# Minibinder mutations against a calponin-homology domain

The target is a calponin-homology (CH) domain-containing protein from Protostomia.

Target sequence: MNAFKQMDKSANPAGAKGAPKMTRSPSAIKQMLLEWTKAMTSEYENVEVTNFSSSWNNGMAFCALIHHFYPDSFDFSKLDPKQRRANFNLAFDKAEELADIAPLLDVEDMVKMKNPDWKCVFTYVQSFYRKLRDHERNKAAPAKLPPTAEQ

Starting binder: SEEEAEAELKVFSKRKKKQLQELRKRIKATPEGDTEERARLIRERKQVKYEWAYRILVHDGLTEVAIEFFLNN

In silico complex, binder last:
């Protein structure tokens, strides 16, 4: 039980120095990332991102996310939601090849789970944001709603 | 340096991948009727995944997120 807390001490000093100085709450950061992924995949009618678990269990959302930034790298229209292993392999390979995103998720674990661990999926998707936030096509996301529109 | 931090993360991640592969083999080898051992191995697999995810968030400068998601019991 406590081994996880022991690793916290060893990792903490090394990881803090390059941080973007974000002070928002963890739940706010989770919601912001969810909204970002919805925006980046909004053009993909067969992809509905509503969480960091079941929405990702057939690999199509990962494919859509990387395809949004690299639309000429593969043909999204040829993908089959039932070919889950192939979808995960494609998305994870392309993310590593094109955006230098660490392959944090195991394809066989993802194939076995209809409800993957949301914390692990969140962490992997956060890597997409970290690597792609300065990409030209990130600016294609819908503008933030004006404050009057949200009220 | 950023290159050194990325290299260290790659080494750490390779080790976590290997740990998960070994746990998959052990779970597969455990009889389904031995529910206590299977549950223990599944918890161990989950712990390895959490350690890996935690290290990534710290690497990316999201230490407070990592603490809330993985250390607040």
């Amino acid at each position: 039980m406590n081994a996880f807390k022991q690793m916290d001490k060893s990792a903490n000093p090394a990881g803090a120095k390059g941080a973007p100085k974000m002070t928002r709450s963890p739940s706010a950061i989770k919601q912001m990332l969810l909204e970002w992924t919805k925006a980046m995949t909004s053009e993909y009618e067969n992809v509905e991102v509503t969480n960091f678990s079941s929405s990702w269990n057939n690999g199509m959302a990962f494919c859509a996310l990387i395809h949004h930034f690299y639309p000429d790298s593969f043909d999204f229209s040829k993908l089959d939601p039932k070919q889950r292993r192939a979808n995960f392999n494609l998305a994870f390979d392309k993310a590593e090849e094109l955006a230098d995103i660490a392959p944090l998720l195991d394809v066989e674990d993802m194939v076995k789970m209809k409800n993957p661990d949301w914390k692990c999926v969140f962490t992997y998707v956060q890597s997409f944001y970290r690597k792609l936030r300065d990409h030209e096509r990130n600016k294609a996301a819908p503008a933030k709603l004006p404050p009057t529109a949200e009220q | 340096s950023e290159e050194e931090a990325e290299a260290e993360l790659k080494v750490f991640s390779k080790r976590k991948k290997k740990q998960l592969q070994e746990l998959r083999k052990r779970i597969k080898a455990t009889p389904e009727g031995d529910t206590e051992e299977r549950a223990r191995l599944i918890r161990e697999r989950k712990q390895v995944k959490y350690e890996w995810a935690y290290r990534i968030l710290v690497h990316d400068g999201l230490t407070e997120v990592a603490i809330e998601f993985f250390l607040n019991n």

All structures here are computed, and every verdict on binding is a prediction from a modeled interface, not a measurement.

## Trial 1: V58N

Q: How does V58N, in the binder's second helix, compare with the starting design, our first incumbent?

A: It ranks far lower. Val58 has no steady target contact, yet with Asn the binder cannot be placed reliably. Asn is polar and a poor helix former, so it may disturb the binder's own fold. The mutation is dropped.

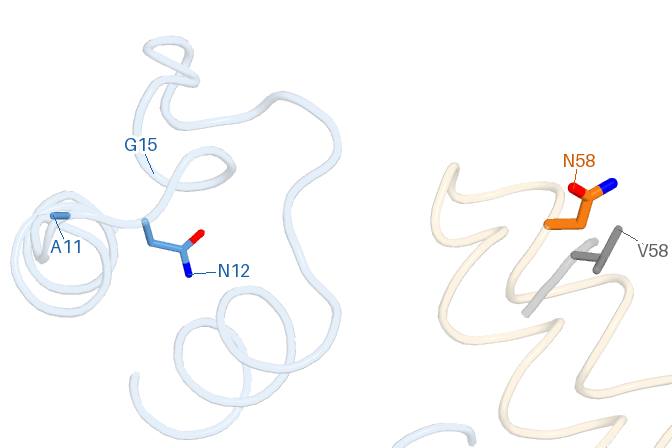
V58N with target Ala11, Asn12 and Gly15, showing the old side chain in gray, the new one in orange and target residues in blue. Dashes in these pictures mark polar contacts in a single prediction; the discussion ignores those that don't recur across predictions.

## Trial 2: E32K

Q: What comes of E32K, a charge reversal in a binder loop?

A: It comes out far ahead in the prediction and becomes the incumbent. Neither Glu32 nor Lys32 steadily touches the target, but the pose shifts. Binder Leu57 gains packing against target Phe122, while binder Glu6 approaches the like-charged target Asp100. The added hydrophobic contact may contribute, though the contacts leave such a large gain unexplained.

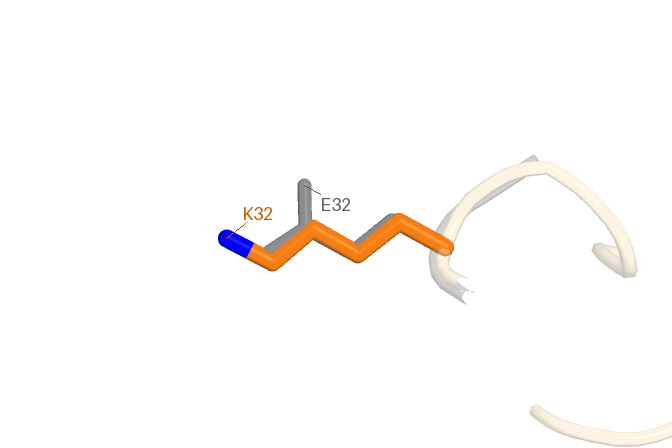
E32K, with the old binder laid onto the new pose and no target residue close enough to draw.

## Trial 3: F69W

Q: What does F69W do in the third helix?

A: It is predicted to be strongly deleterious and is discarded. Binder Phe69 packs against target Pro26, Lys30, Trp118 and Phe122, and its backbone hydrogen-bonds to target Lys119. With Trp, no trustworthy pose emerges. The larger double ring probably overfills a site that suits Phe.

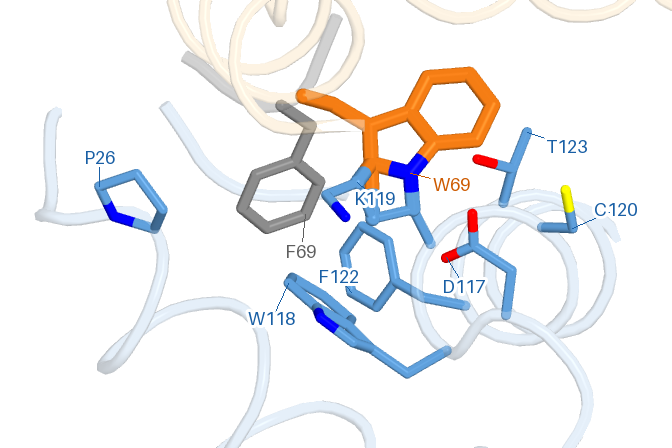
F69W with target Pro26, Trp118, Lys119, Phe122 and nearby residues.

## Trial 4: L20A

Q: How does L20A, in the first helix, fare?

A: It ranks higher and joins E32K in the incumbent. Neither Leu20 nor Ala20 makes a steady target contact, but the pose moves and binder Lys49 now packs against target Leu104. The smaller side chain may let the helices settle differently, an indirect benefit.

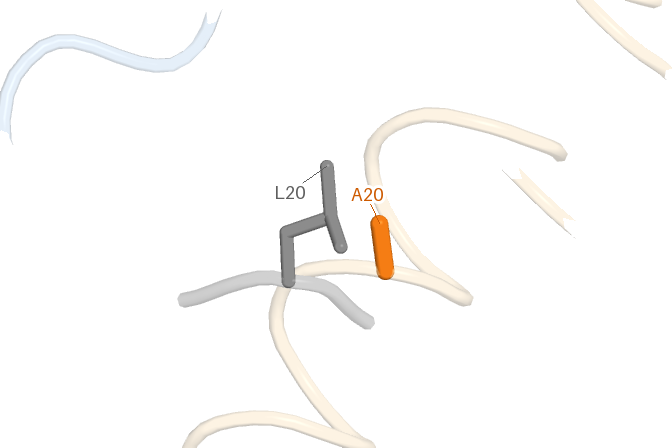
L20A, with no target residue close enough to draw.

## Trial 5: I56V

Q: What happens when I56V shortens a side chain in the second helix?

A: It is predicted to be neutral, so the incumbent stays. Binder Ile56 packs against target Leu104 and Thr123, while Val, one carbon smaller, keeps only Thr123. Binder Lys49 also loses its packing on Leu104, so that contact alone is unlikely to explain the gain from L20A.

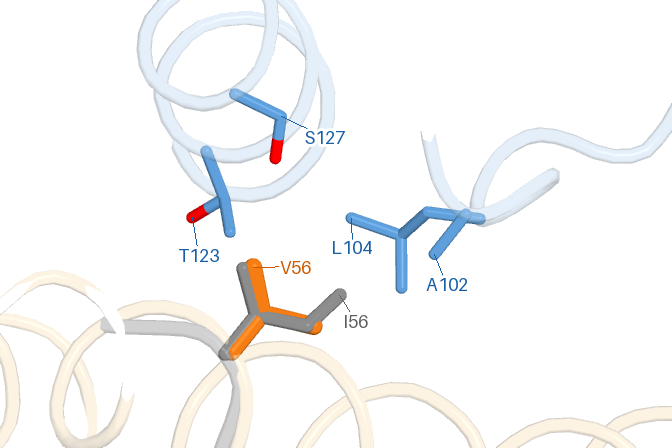
I56V with target Ala102, Leu104, Thr123 and Ser127.

## Trial 6: I56L

Q: And I56L, which moves the branch point?

A: It ranks about level and is not kept. Leu preserves the contacts with target Leu104 and Thr123 and adds Ala102. With Ile, Val and Leu all performing alike, this position seems to accept aliphatic side chains of varied shape.

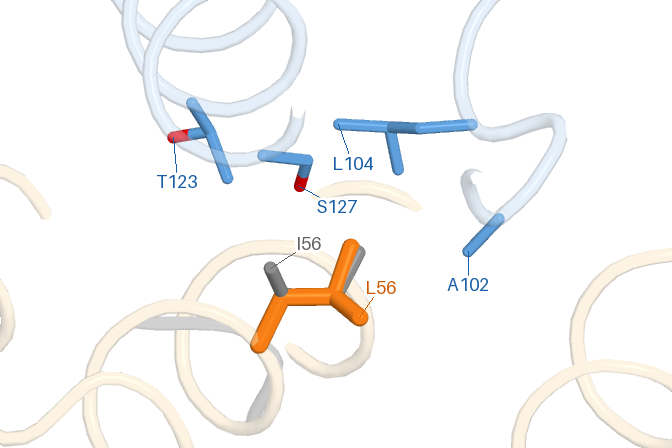
I56L with target Ala102, Leu104, Thr123 and Ser127.

## Trial 7: R24E

Q: What is the effect of R24E in the binder's first helix?

A: It is expected to hurt and is dropped. Binder Arg24 forms a salt bridge with target Asp106, whereas Glu makes no steady contact. Target Glu108 and Asp109 are also nearby, so the reversal probably replaces attraction to this acidic patch with repulsion.

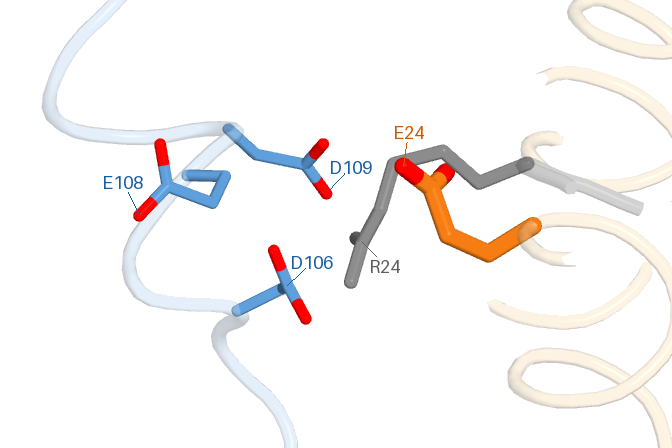
R24E with target Asp106, Glu108 and Asp109.

## Trial 8: N73D

Q: What about N73D, at the binder's C-terminus?

A: It is predicted to be neutral, leaving the incumbent in place. Neither Asn73 nor Asp73 holds a steady target contact. Target Lys119 is in the vicinity, but the new negative charge forms no lasting pair with it, perhaps because the chain end is mobile.

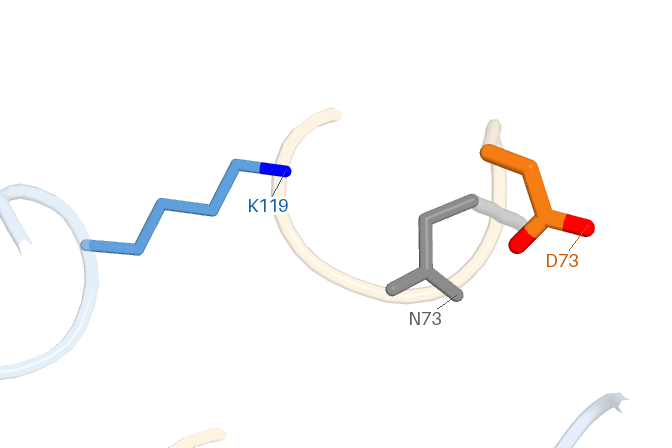
N73D with target Lys119.

## Trial 9: L57Y

Q: How does L57Y, in the second helix, turn out?

A: It falls far behind in the prediction and is rejected. Binder Leu57 rests against target Phe122, Thr123 and Gln126, and with Tyr the complex has no dependable pose. A rigid ring tipped with a hydroxyl is probably too bulky or too polar for this spot against the target helix.

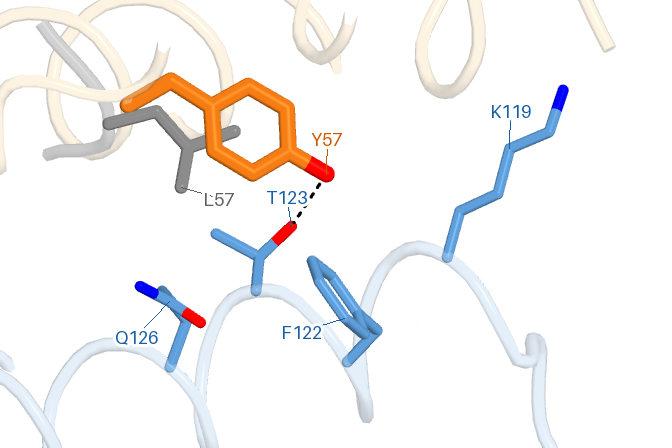
L57Y with target Lys119, Phe122, Thr123 and Gln126.

## Trial 10: E64H

Q: What does E64H bring to the third helix?

A: It leaves the ranking about the same and is not carried forward. Binder Glu64 only grazes target Pro26. His packs against that proline and hydrogen-bonds to the backbone of the target's Arg24, and binder Phe69 regains contact with Pro26. These additions may be too peripheral to matter.

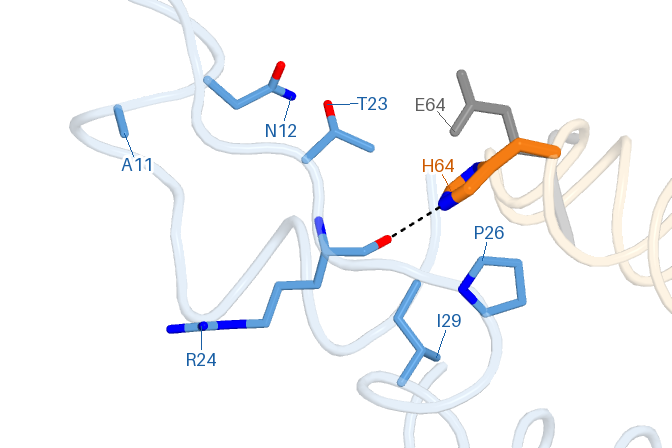
E64H with target Thr23, Arg24, Pro26, Ile29 and other nearby residues.

## Trial 11: W52F

Q: Where does W52F, a smaller aromatic in the second helix, rank?

A: It ranks alongside the incumbent, which is retained. Like Trp52, Phe packs against target Pro103 and Leu104, suggesting that a single ring covers this hydrophobic loop adequately. Elsewhere, binder Ile56 and Phe69 pick up target Ala102 and Pro26, respectively, while binder Lys49 and Leu62 lose their packing on target Leu104 and Ile29.

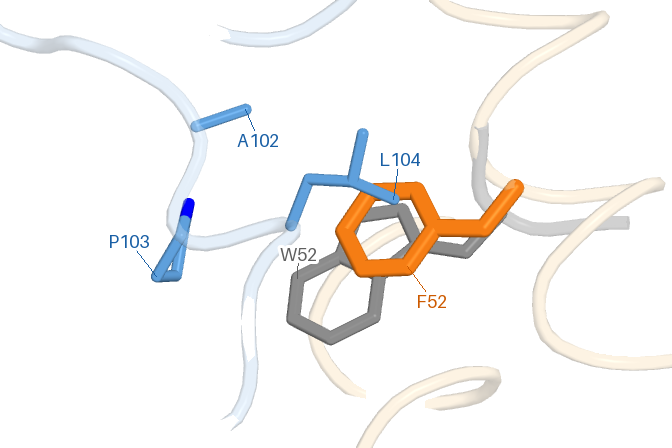
W52F with target Ala102, Pro103 and Leu104.

## Trial 12: E64D

Q: What follows from E64D, which keeps the charge on a shorter side chain?

A: It is expected neither to help nor to hurt, and is set aside. Binder Asp64, like Glu64, just brushes target Pro26. Together with E64H, this suggests the position contributes little.

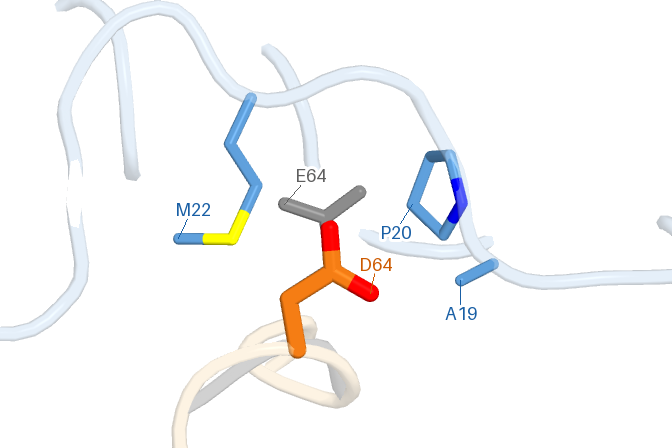
E64D with target Ala19, Pro20 and Met22, the old binder laid onto the new pose.

## Trial 13: K17A

Q: How does K17A affect the design?

A: It comes out even in the prediction, and the incumbent stands. Binder Lys17, in the first helix, makes only glancing contact with target Pro103, and Ala has no steady contact. Apparently neither that touch nor the charge matters much.

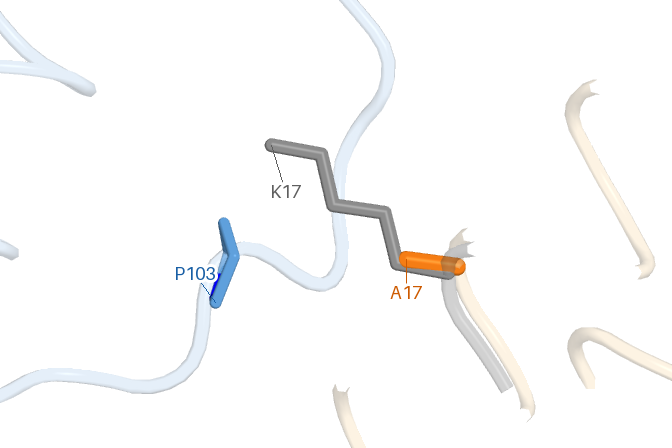
K17A with target Pro103.

## Trial 14: V65Y

Q: What happens when V65Y puts a large ring in the third helix?

A: It is predicted to be neutral and is not adopted. Binder Val65 packs against target Pro26, Ile29 and Phe122. Tyr keeps Pro26 and Ile29, reaches the target's Met22 and Arg24, and hydrogen-bonds to that arginine's backbone. Binder Phe69 gains target Pro26, but both position 65 and binder Leu57 lose target Phe122. The gains and losses may cancel.

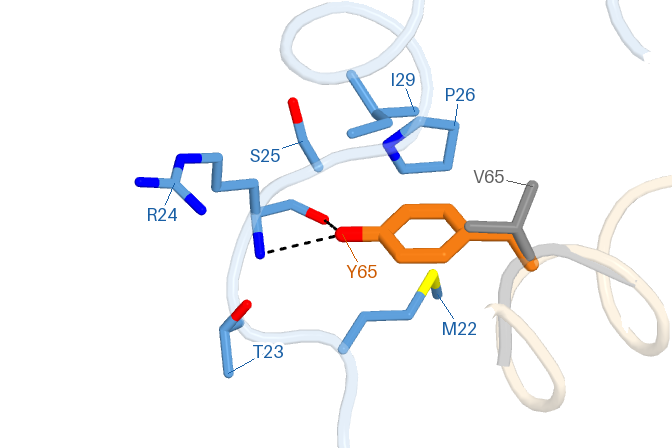
V65Y with target Met22, Arg24, Pro26, Ile29 and neighbors, the old binder laid onto the new pose.

## Trial 15: E2T

Q: What does E2T do near the binder's N-terminus?

A: It ranks about the same, so Glu stays. Binder Glu2 forms a salt bridge with target Arg130, and Thr has no steady contact. A charge pair at a helix end is probably exposed to water and worth little.

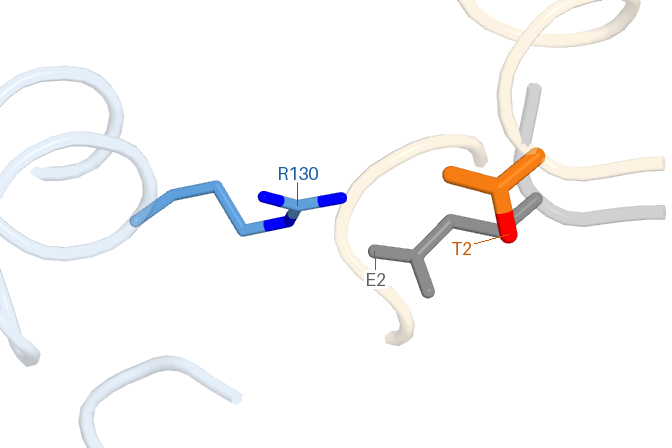
E2T with target Arg130.

## Trial 16: K49L

Q: How does K49L, in the second helix, compare?

A: It comes out level in the prediction and is not kept. Binder Lys49 packs against target Leu104, hydrogen-bonds to its backbone and forms a salt bridge with target Asp109. Leu only skims both residues. The contacts do not explain why this loss costs so little, though binder Arg24 and Arg45, which bind the same acidic patch in the incumbent, may suffice.

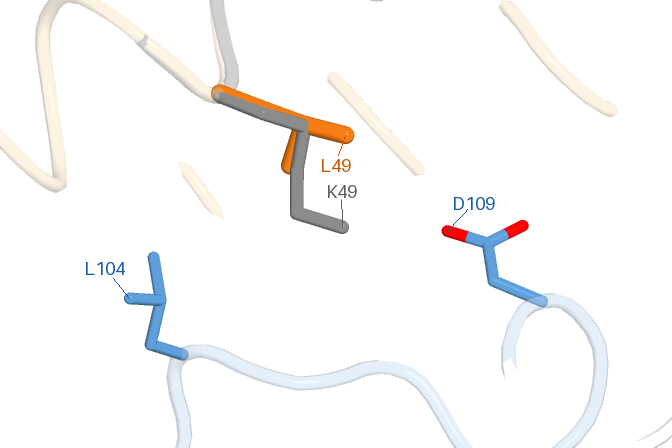
K49L with target Leu104 and Asp109, the old binder laid onto the new pose.

## Trial 17: F70V

Q: What is the result of F70V, in the third helix?

A: It ranks lower and is discarded. Binder Phe70 packs against target Lys119, while Val makes no steady contact. Binder Phe69 now packs on Lys119 and binder Asn72 gains a backbone hydrogen bond to it, but binder Ala53 and Leu57 lose target Leu104 and Gln126, respectively. The ring, which can lie along a lysine's hydrocarbon stem, may help keep the second helix seated too.

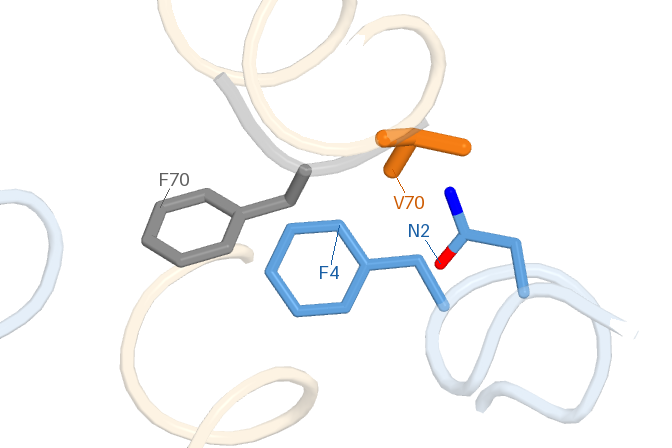
F70V with target Asn2 and Phe4, the old binder laid onto the new pose.

## The final design

The best design carries E32K and L20A. It ranks far higher than the start, and its interface is predicted with confidence, although neither mutated residue steadily touches the target.

Final binder: SEEEAEAELKVFSKRKKKQAQELRKRIKATPKGDTEERARLIRERKQVKYEWAYRILVHDGLTEVAIEFFLNN

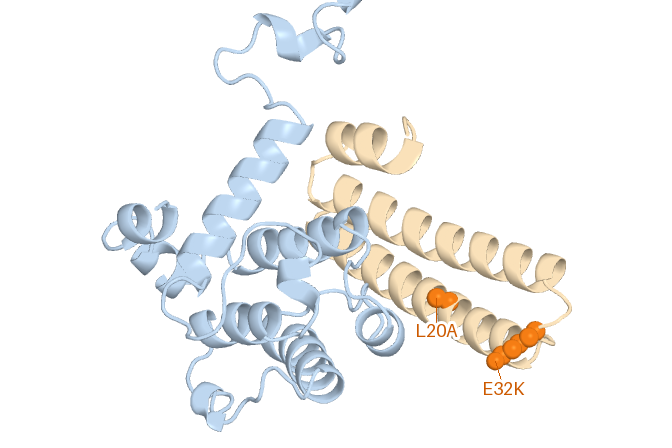
The final complex, with the target in pale blue, the binder in pale orange and side chains that differ from the start as orange spheres.

## What this target wants

The predictions favor a closely fitted hydrophobic center. Binder Leu57 and Phe69 meet the target surface around Trp118, Phe122 and Thr123, and enlarging them to Tyr and Trp, respectively, is strongly disfavored. Binder Phe70 is better left aromatic against target Lys119 than cut back to Val. Around target Pro103 and Leu104 there is more freedom: Trp or Phe serves at binder position 52, and Ile, Leu or Val at 56. Binder Tyr50, Ala53 and Leu62 also line the modeled interface but are untested.

Among the charges, the predictions favor Arg over Glu at binder position 24, facing target Asp106 and its acidic neighbors. The salt bridges from binder Glu2 and Lys49 each appear dispensable, and extra edge contacts from positions 64 and 65 bring no predicted gain.

Positions without steady target contacts matter too. The predictions favor Lys32 and Ala20 in the binder and weigh heavily against replacing Val58 with Asn, possibly because these residues influence how the binder's helices are presented to the target.